# Designing an antibody Fv against the KH-like domain of Der

The target is the KH-like domain of Der, a bacterial GTPase involved in ribosome assembly, here from Trichodesmium erythraeum.

Target sequence: RRVTTSVINEVLEEAISWNSPPTNRQGRQGKIYYGTQVTSKPPTIALFVNDPKRFPENYRRYIQSQFRQHLGFTGTPIRLLWRGKK

Starting Fv: VH: QVQLVQSGAEVKKPGASVKVSCKASGYTSNILGIHWVRQAPGQGLEWMGRIYLEIGDTKYAPRLQDRVTMTRDTSTSTVYMELSSLRSEDTAVYYCARLLGSSGVYKDNNDYWGQGTTVTVSS VL: DVVMTQSPLSLPVTLGQPASISCKSSQSLLNQFGYNRLNWFQQRPGQSPRRLIYKASNRDSGVPDRFSGSGSGTDFTLKISRVEAEDVGVYYCMQSYSGSLTFGQGTRLEIK

Predicted starting complex, target first:
């Protein structure tokens, strides 16, 4: 199943606004610029971020949960790829 | 169709703790976080924090973070807010709410509020 | 933290006349996706709050079209084009910019 980039980023915008990424010990916060679906078997969403190391496992689980629930992938595993900008 | 039902009124003495429950029913209860908002008599709304039912993640208002704890029981779709070291200024109605920042992609984008739980702190 | 300041705090209005409520935030609520994370709530006497407006200008389902929101950045306005008796209550703005929410002080709307 394939979902448009526009829909993915609407869900992402809501998810980040209600629960922002944590700030690390150096005062630097994770930032997610946008997401897009890169494959459909299995459904895989690439998230383009400032630094993948700023997204701990519990925050990654939060984003995955938001996508699963709001994009209609219940019962189907979604893969998330956390990609740095450069 | 989504309902948030809270536990009944409480009367407490200063220094005690109170634990208020909020049970979600109808629609899936794990879509968004459950927020707690209180309102002292004649006063405005104060956000206390929120918890995500599925993953248990919490965030608390900085003013209350030393005294508030939120927990959940996924098997009963219930969240709890516990406030410790109660003071008379904690007398308020405590609401739980499901707040959606809605776009056209969400099936159910309305907010849902519990009926409120009155907590009275008096000596 | 983000401070939300409403004015006026008390708003007596004649039935059928317009009403306008201002909300100002201590920092911009415009996020990286281009949305203003500003919400308006209504609380009728004796009731739980109810959201009227999300993302500054979008009405929730079931909210009458006499309610409108506008503004961007730090300055926001809720307008009621023709006040009805059922509109009596307290109105709150609330920011949802970064996961830590704050409300304005509230504006009490009364029929004079």
């Amino acid at each position: 199943r394939r979902v448009t980039t526009s829909v993915i980023n609407e869900v992402l915008e809501e998810a980040i606004s209600w629960n922002s990424p944590p700030t690390n010990r150096q005062g630097r916060q994770g930032k997610i610029y946008y997401g897009t679906q890169v494959t459909s078997k299995p459904p895989t969403i690439a998230l383009f971020v400032n630094d993948p190391k700023r997204f701990p496992e519990n925050y990654r689980r939060y984003i995955q949960s938001q996508f699963r629930q709001h994009l209609g992938f219940t019962g189907t595993p979604i893969r998330l790829l956390w990609r740095g900008k450069k | 169709q989504v309902q948030l039902v809270q536990s009944g009124a409480e009367v407490k003495k200063p220094g005690a703790s109170v634990k208020v429950s909020c049970k979600a029913s109808g629609y899936t209860s794990n879509i968004l976080g459950i927020h707690w908002v209180r309102q002292a008599p004649g006063q405005g709304l104060e956000w206390m924090g929120r918890i995500y039912l599925e993953i248990g993640d919490t965030k608390y208002a900085p003013r209350l973070q030393d005294r508030v704890t939120m927990t959940r029981d996924t098997s009963t779709s219930t969240v709890y807010m516990e406030l410790s070291s109660l003071r008379s200024e904690d007398t308020a109605v405590y609401y739980c709410a499901r707040l959606l920042g809605s776009s056209g992609v969400y099936k159910d984008n309305n907010d849902y509020w519990g009926q409120g739980t009155t907590v009275t702190v008096s000596s | 933290d983000v401070v939300m300041t409403q004015s006026p705090l008390s708003l007596p209005v004649t039935l059928g006349q317009p009403a306008s409520i201002s909300c100002k935030s201590s920092q911009s609520l415009l996020n990286q996706f281009g949305y203003n994370r500003l919400n308006w709530f209504q609380q009728r006497p004796g009731q739980s709050p109810r959201r009227l407006i999300y993302k500054a200008s979008n009405r929730d389902s079931g909210v009458p079209d006499r309610f409108s929101g506008s503004g961007s950045g730090t300055d926001f306005t809720l307008k009621i084009s023709r006040v009805e008796a059922e509109d009596v209550g307290v109105y709150y703005c609330m920011q949802s910019y970064s996961g830590s929410l704050t409300f304005g002080q509230g504006t009490r709307l009364e029929i004079k």

The site is mostly helical. One helix presents acidic E10, E13 and E14, then S17 and W18, and leads into a loop at N19 and S20. Another helical stretch supplies Y62, Q66, Q69 and H70.

Binder residues always carry VH or VL, and unprefixed residues belong to the target. Numbering is sequential along each chain. All structures and outcomes here come from computation rather than measurement. Each mutant is built on, and compared with, the best design so far, called the incumbent.

## VH I31→K, VH L100→G and VH Y106→L

Together, these changes give a predicted gain. VH K31 rests against Q69, replacing a backbone hydrogen bond. VH L106 keeps the tyrosine's contact with H70 but not with E14, and VH position 100 still only grazes W18. No single change can be credited, and all three enter the incumbent.

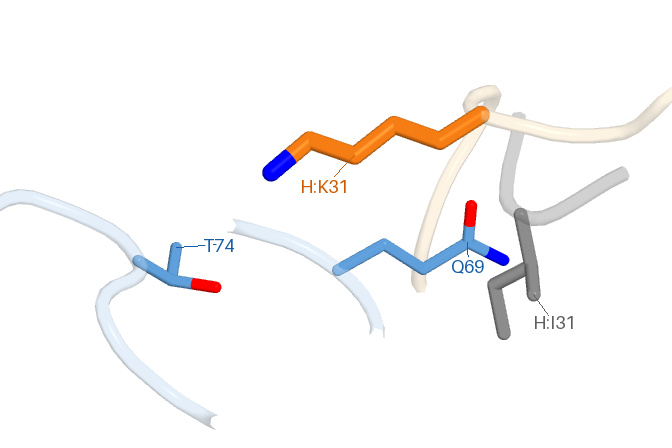
VH I31→K near Q69 and T74, with the old binder laid onto the new pose, the old side chain gray, the new one orange and target residues blue. Throughout, dashed lines are the polar contacts of just the one model drawn; the text follows the consensus of the predictions, so the two can differ.

## VH R50→L, VL Q32→Y and VL K55→H

The modelled interface deteriorates, so the incumbent stays. VH L50 cannot make arginine's hydrogen bond to N19, and VL H55 replaces salt bridges to E13 and E14 with a hydrogen bond to E13. VL Y32 still bonds to the I32 backbone. Weaker polar pairing may contribute, but the changes are not separated.

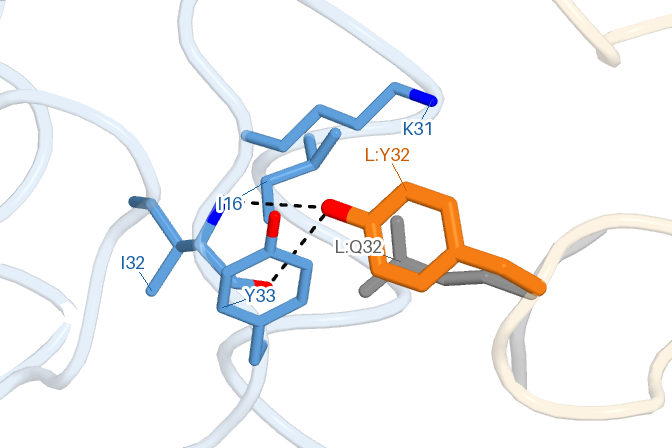
VL Q32→Y beside target I16, K31, I32 and Y33.

## VH Y52→L, VH L106→R and VL S98→Q

This mutant is predicted to be about level and is not kept. VH L52 lies against Y62 without tyrosine's hydrogen bond, while VH R106 only brushes H70. VL Q98 preserves the bond to S20, which uses the binder's backbone. New packing elsewhere, on W18 and V11, may offset the losses.

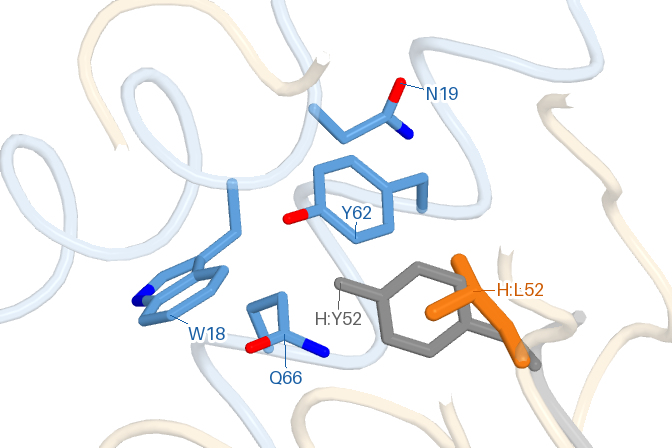
VH Y52→L among W18, N19, Y62 and Q66.

## VH Y52→V

Valine brings a predicted loss and is dropped. It touches Y62 without hydrogen bonding, and VH H35 loses contact with W18. Leucine also lacks that bond yet is tolerated alongside other changes, so valine's shorter, branched shape may be part of the cost.

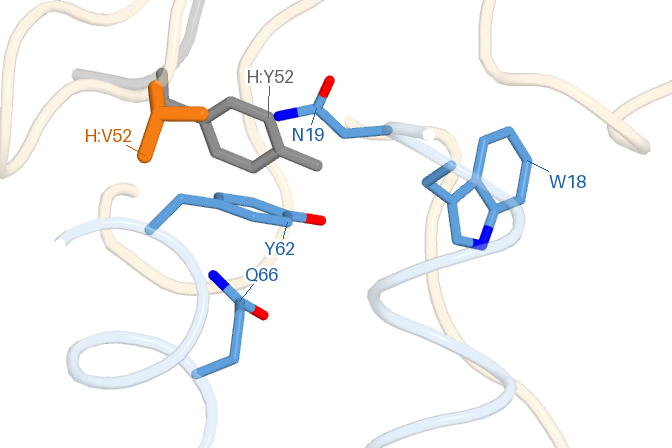
VH Y52→V with W18, N19, Y62 and Q66.

## VL Q32→G

The prediction hardly moves, and glutamine stays. Glycine gives up the hydrogen bond to the I32 backbone and makes no lasting contact. That bond appears dispensable, although new contacts from the first VH loop may compensate.

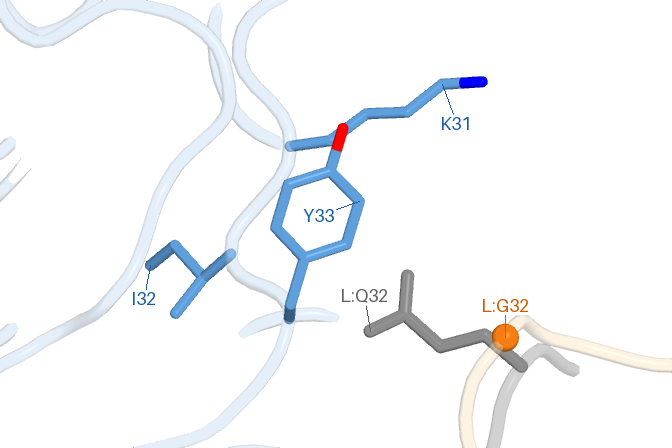
VL Q32→G near target K31, I32 and Y33.

## VH Y52→L, VH S102→N and VH L106→N

The modelled interface holds steady, and the incumbent remains. VH L52 again keeps only packing on Y62, VH N102 loses serine's hydrogen bonds to E14, and VH N106 leaves H70. A new bond between the VH V105 and H70 backbones may help balance this.

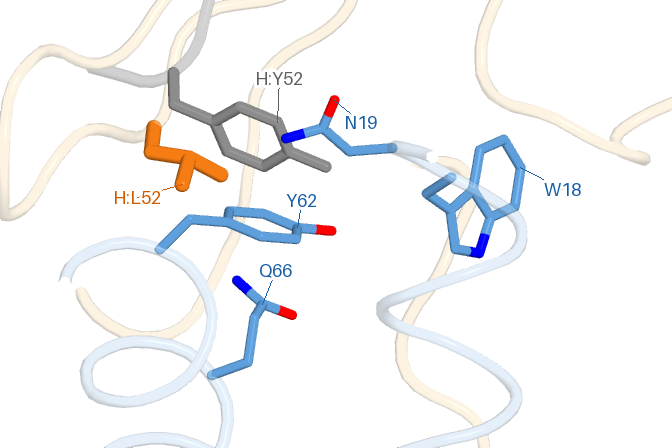
VH Y52→L beside W18, N19, Y62 and Q66.

## VL Y97→H

A large predicted loss rules out this change. Neither residue makes much contact with the target, but the pose shifts, and VH contacts with W18, N19 and Y62 are lost. Local contacts do not explain this; the tyrosine may support the Fv's own loop arrangement.

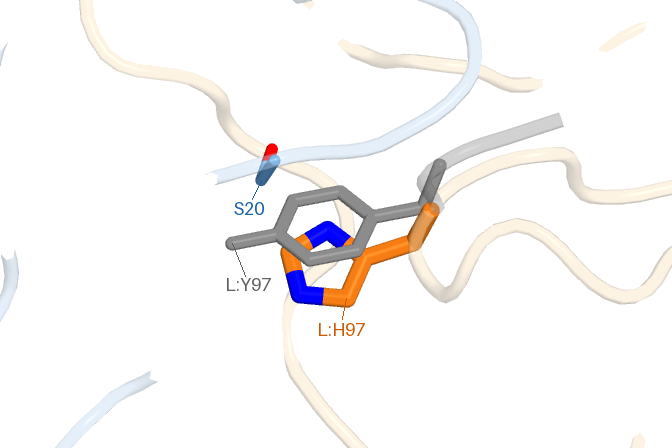
VL Y97→H near S20, with the old binder laid onto the new pose.

## VL G99→E

The modelled interface deteriorates sharply, and glycine is retained. Glutamate touches and hydrogen bonds to S20, but the backbone pairing with S17 disappears. So do the bond from VL S98 to S20 and the salt bridge from VL R37 to E14. Glycine's small size and flexibility probably let this loop approach the helix closely.

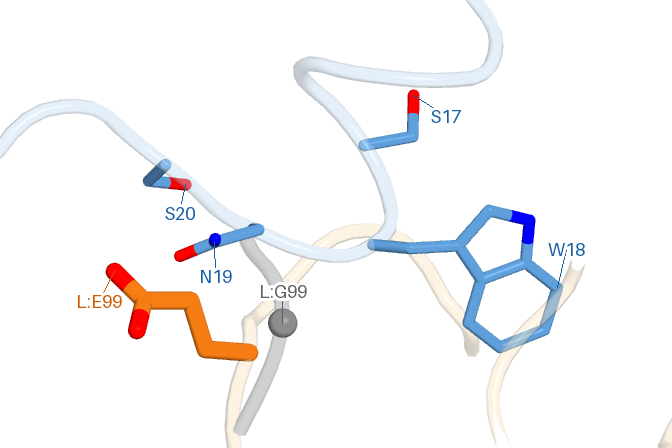
VL G99→E beside S17, W18, N19 and S20.

## VH L32→Y

This mutant yields a predicted gain and becomes the incumbent. Leucine has no stable target contact, whereas tyrosine packs against H70. With no other contacts changing, the likely explanation is that the longer aromatic side chain reaches a surface that leucine misses.

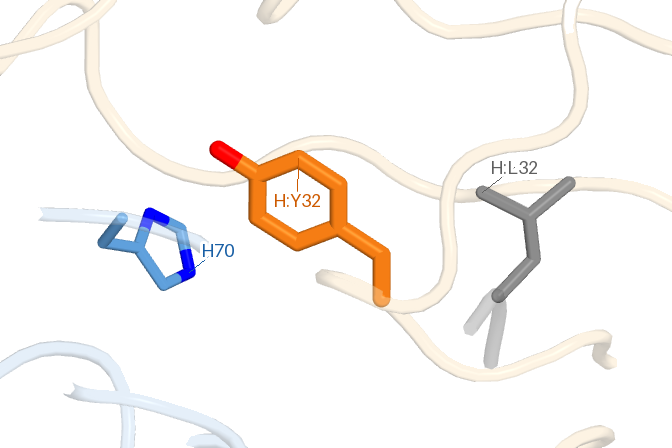
VH L32→Y near H70, with the old binder laid onto the new pose.

## VL Q32→K

Lysine makes little predicted difference and is not adopted. Like glutamine, it hydrogen bonds to the I32 backbone. Taken with the glycine result, this suggests a permissive position.

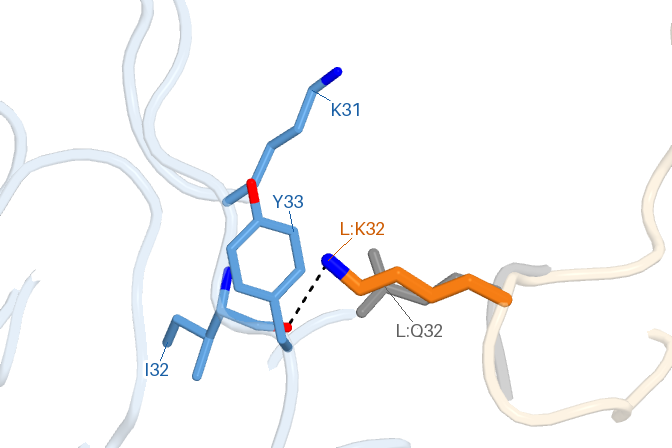
VL Q32→K with target K31, I32 and Y33.

## VH G101→Y

The predicted result is a near tie, so glycine stays. Where glycine only skims the target, tyrosine packs against E14, A15, W18 and H70 and hydrogen bonds to Q66 and the A15 backbone. However, VH E54 loses its salt bridge to R68, and VH L106 leaves H70. The added contacts may simply be paid for elsewhere.

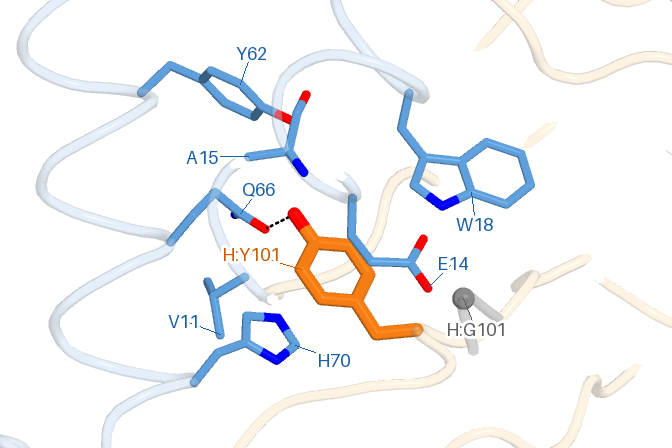
VH G101→Y among E14, A15, W18, Q66 and H70.

## VL K55→F

The modelled interface is about as good as before, and the incumbent stands. Phenylalanine exchanges salt bridges to E13 and E14 for packing on E13. The charge here seems optional, perhaps because VL R37 already pairs with both glutamates.

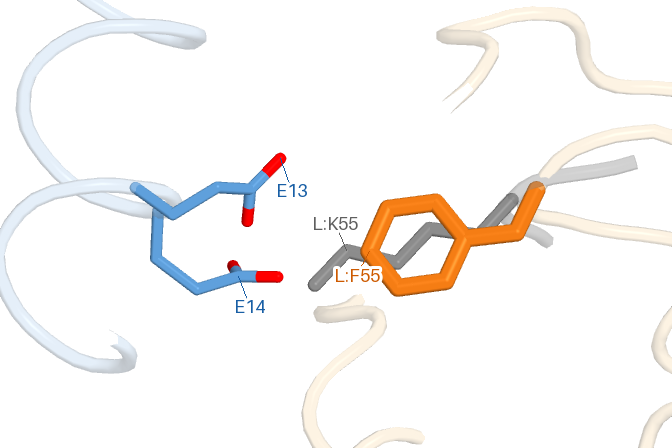
VL K55→F beside E13 and E14.

## VL L101→V

The modelled interface improves, and valine is carried forward. The shorter side chain largely withdraws from W18, while VH Y32 now packs there. The backbones of VH S103 and VH V105 gain hydrogen bonds to E14 and E10, respectively, though VL K55 loses its bridge to E14. The benefit looks indirect: less bulk may let the VH loops settle better.

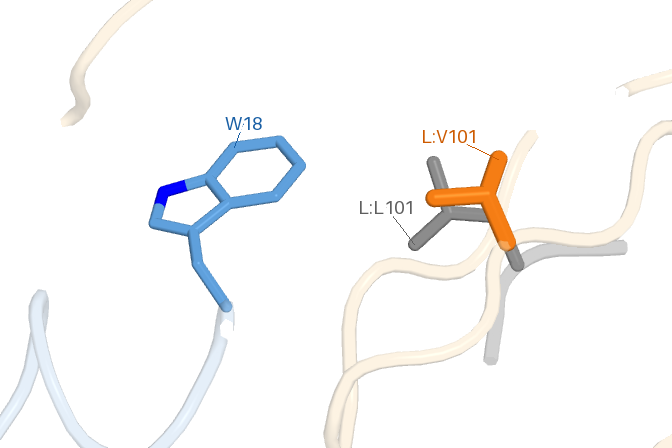
VL L101→V next to W18.

## VH G100→Y, VL R37→S and VL G99→F

This combination produces a large predicted loss and is discarded. The Fv cannot be placed reliably, so its new contacts are unknown. Serine cannot reproduce the VL R37 salt bridges to E13 and E14, and large rings replace glycines beside W18 and S17. Lost charge and crowding are both plausible causes.

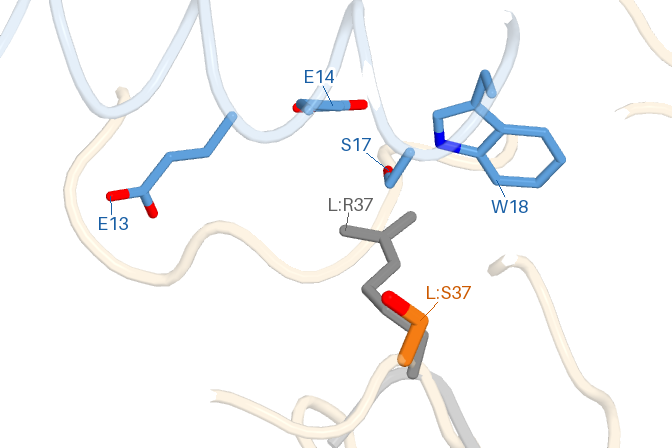
VL R37→S with E13, E14, S17 and W18.

## VH K31→L, VH Y32→L and VH L106→Q

The outcome is a predicted loss, leaving the incumbent in place. VH L31 touches Q66 and H70 but loses the backbone hydrogen bonds to them. VH L32 keeps W18 but not H70, and VH Q106 gives up packing on V11 and H70. A looser hold around H70 is a possible shared cause.

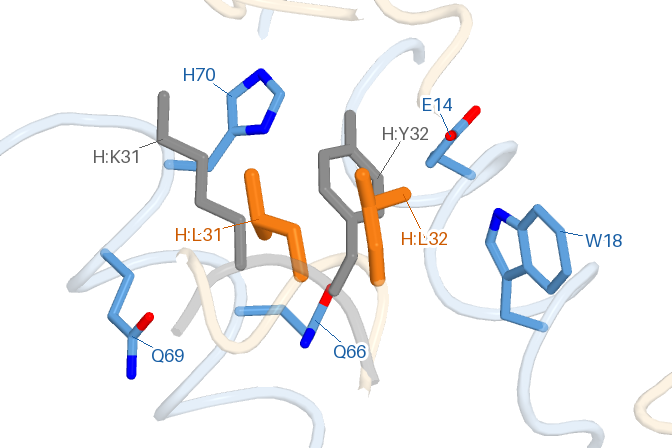
VH K31→L and VH Y32→L near E14, W18, Q66, Q69 and H70.

## VH K31→N, VH G100→L and VL S98→E

With these changes the modelled interface deteriorates, and none is kept. VH N31 engages S65, Q66 and Q69 but leaves H70, while VH E54 loses its bonds to S65 and Q69. VH L100 adds only glancing contacts, and VL E98 loses the backbone bonds to S17 and S20. The cost cannot be assigned to one change.

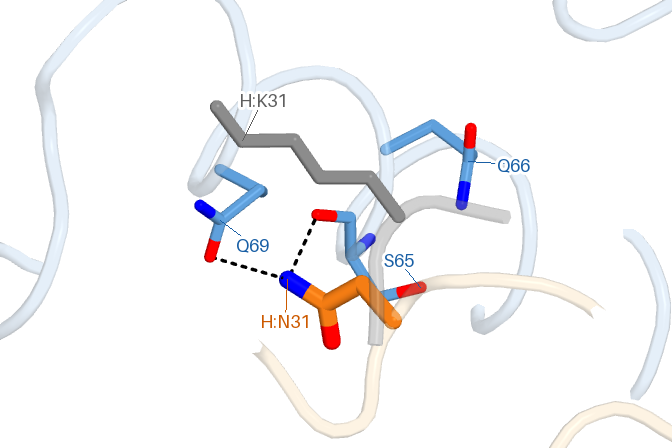
VH K31→N near S65, Q66 and Q69, with the old binder laid onto the new pose.

## The resulting design

The best design carries VH I31→K, VH L32→Y, VH L100→G, VH Y106→L and VL L101→V. It shows a large predicted gain over the start, and its interface is modelled with confidence.

Final Fv: VH: QVQLVQSGAEVKKPGASVKVSCKASGYTSNKYGIHWVRQAPGQGLEWMGRIYLEIGDTKYAPRLQDRVTMTRDTSTSTVYMELSSLRSEDTAVYYCARLGGSSGVLKDNNDYWGQGTTVTVSS VL: DVVMTQSPLSLPVTLGQPASISCKSSQSLLNQFGYNRLNWFQQRPGQSPRRLIYKASNRDSGVPDRFSGSGSGTDFTLKISRVEAEDVGVYYCMQSYSGSVTFGQGTRLEIK

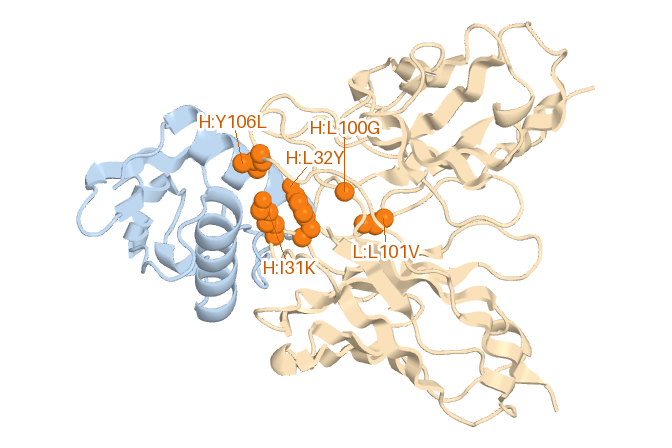
The whole final complex, with the target pale blue, the binder pale orange and side chains that differ from the start as orange spheres.

## What this target wants from a binder

The predictions favor aromatic and aliphatic packing around W18 and H70. Tyrosine at VH 32 reaches both, supported by VH H35 and VH L99 on W18 and by VH K31 and VH L106 on H70. At VL 101, valine is preferred to the larger leucine. Against Y62, VH 52 favors tyrosine over valine, with leucine tolerated in combinations.

The acidic helix face is met by positive charge at VL R37 and hydrogen bond donors at VH S102 and VH S103, although none is tested alone. On the other helix, acidic VH E54 pairs with R68. VL 32 and VL 55 can accept quite different side chains.

Above all, the predictions favor keeping VL Y97 and VL G99 in the loop whose backbone meets S17 and S20. They argue against disturbing that loop, thinning the contacts around H70, or adding bulk merely to make more contacts.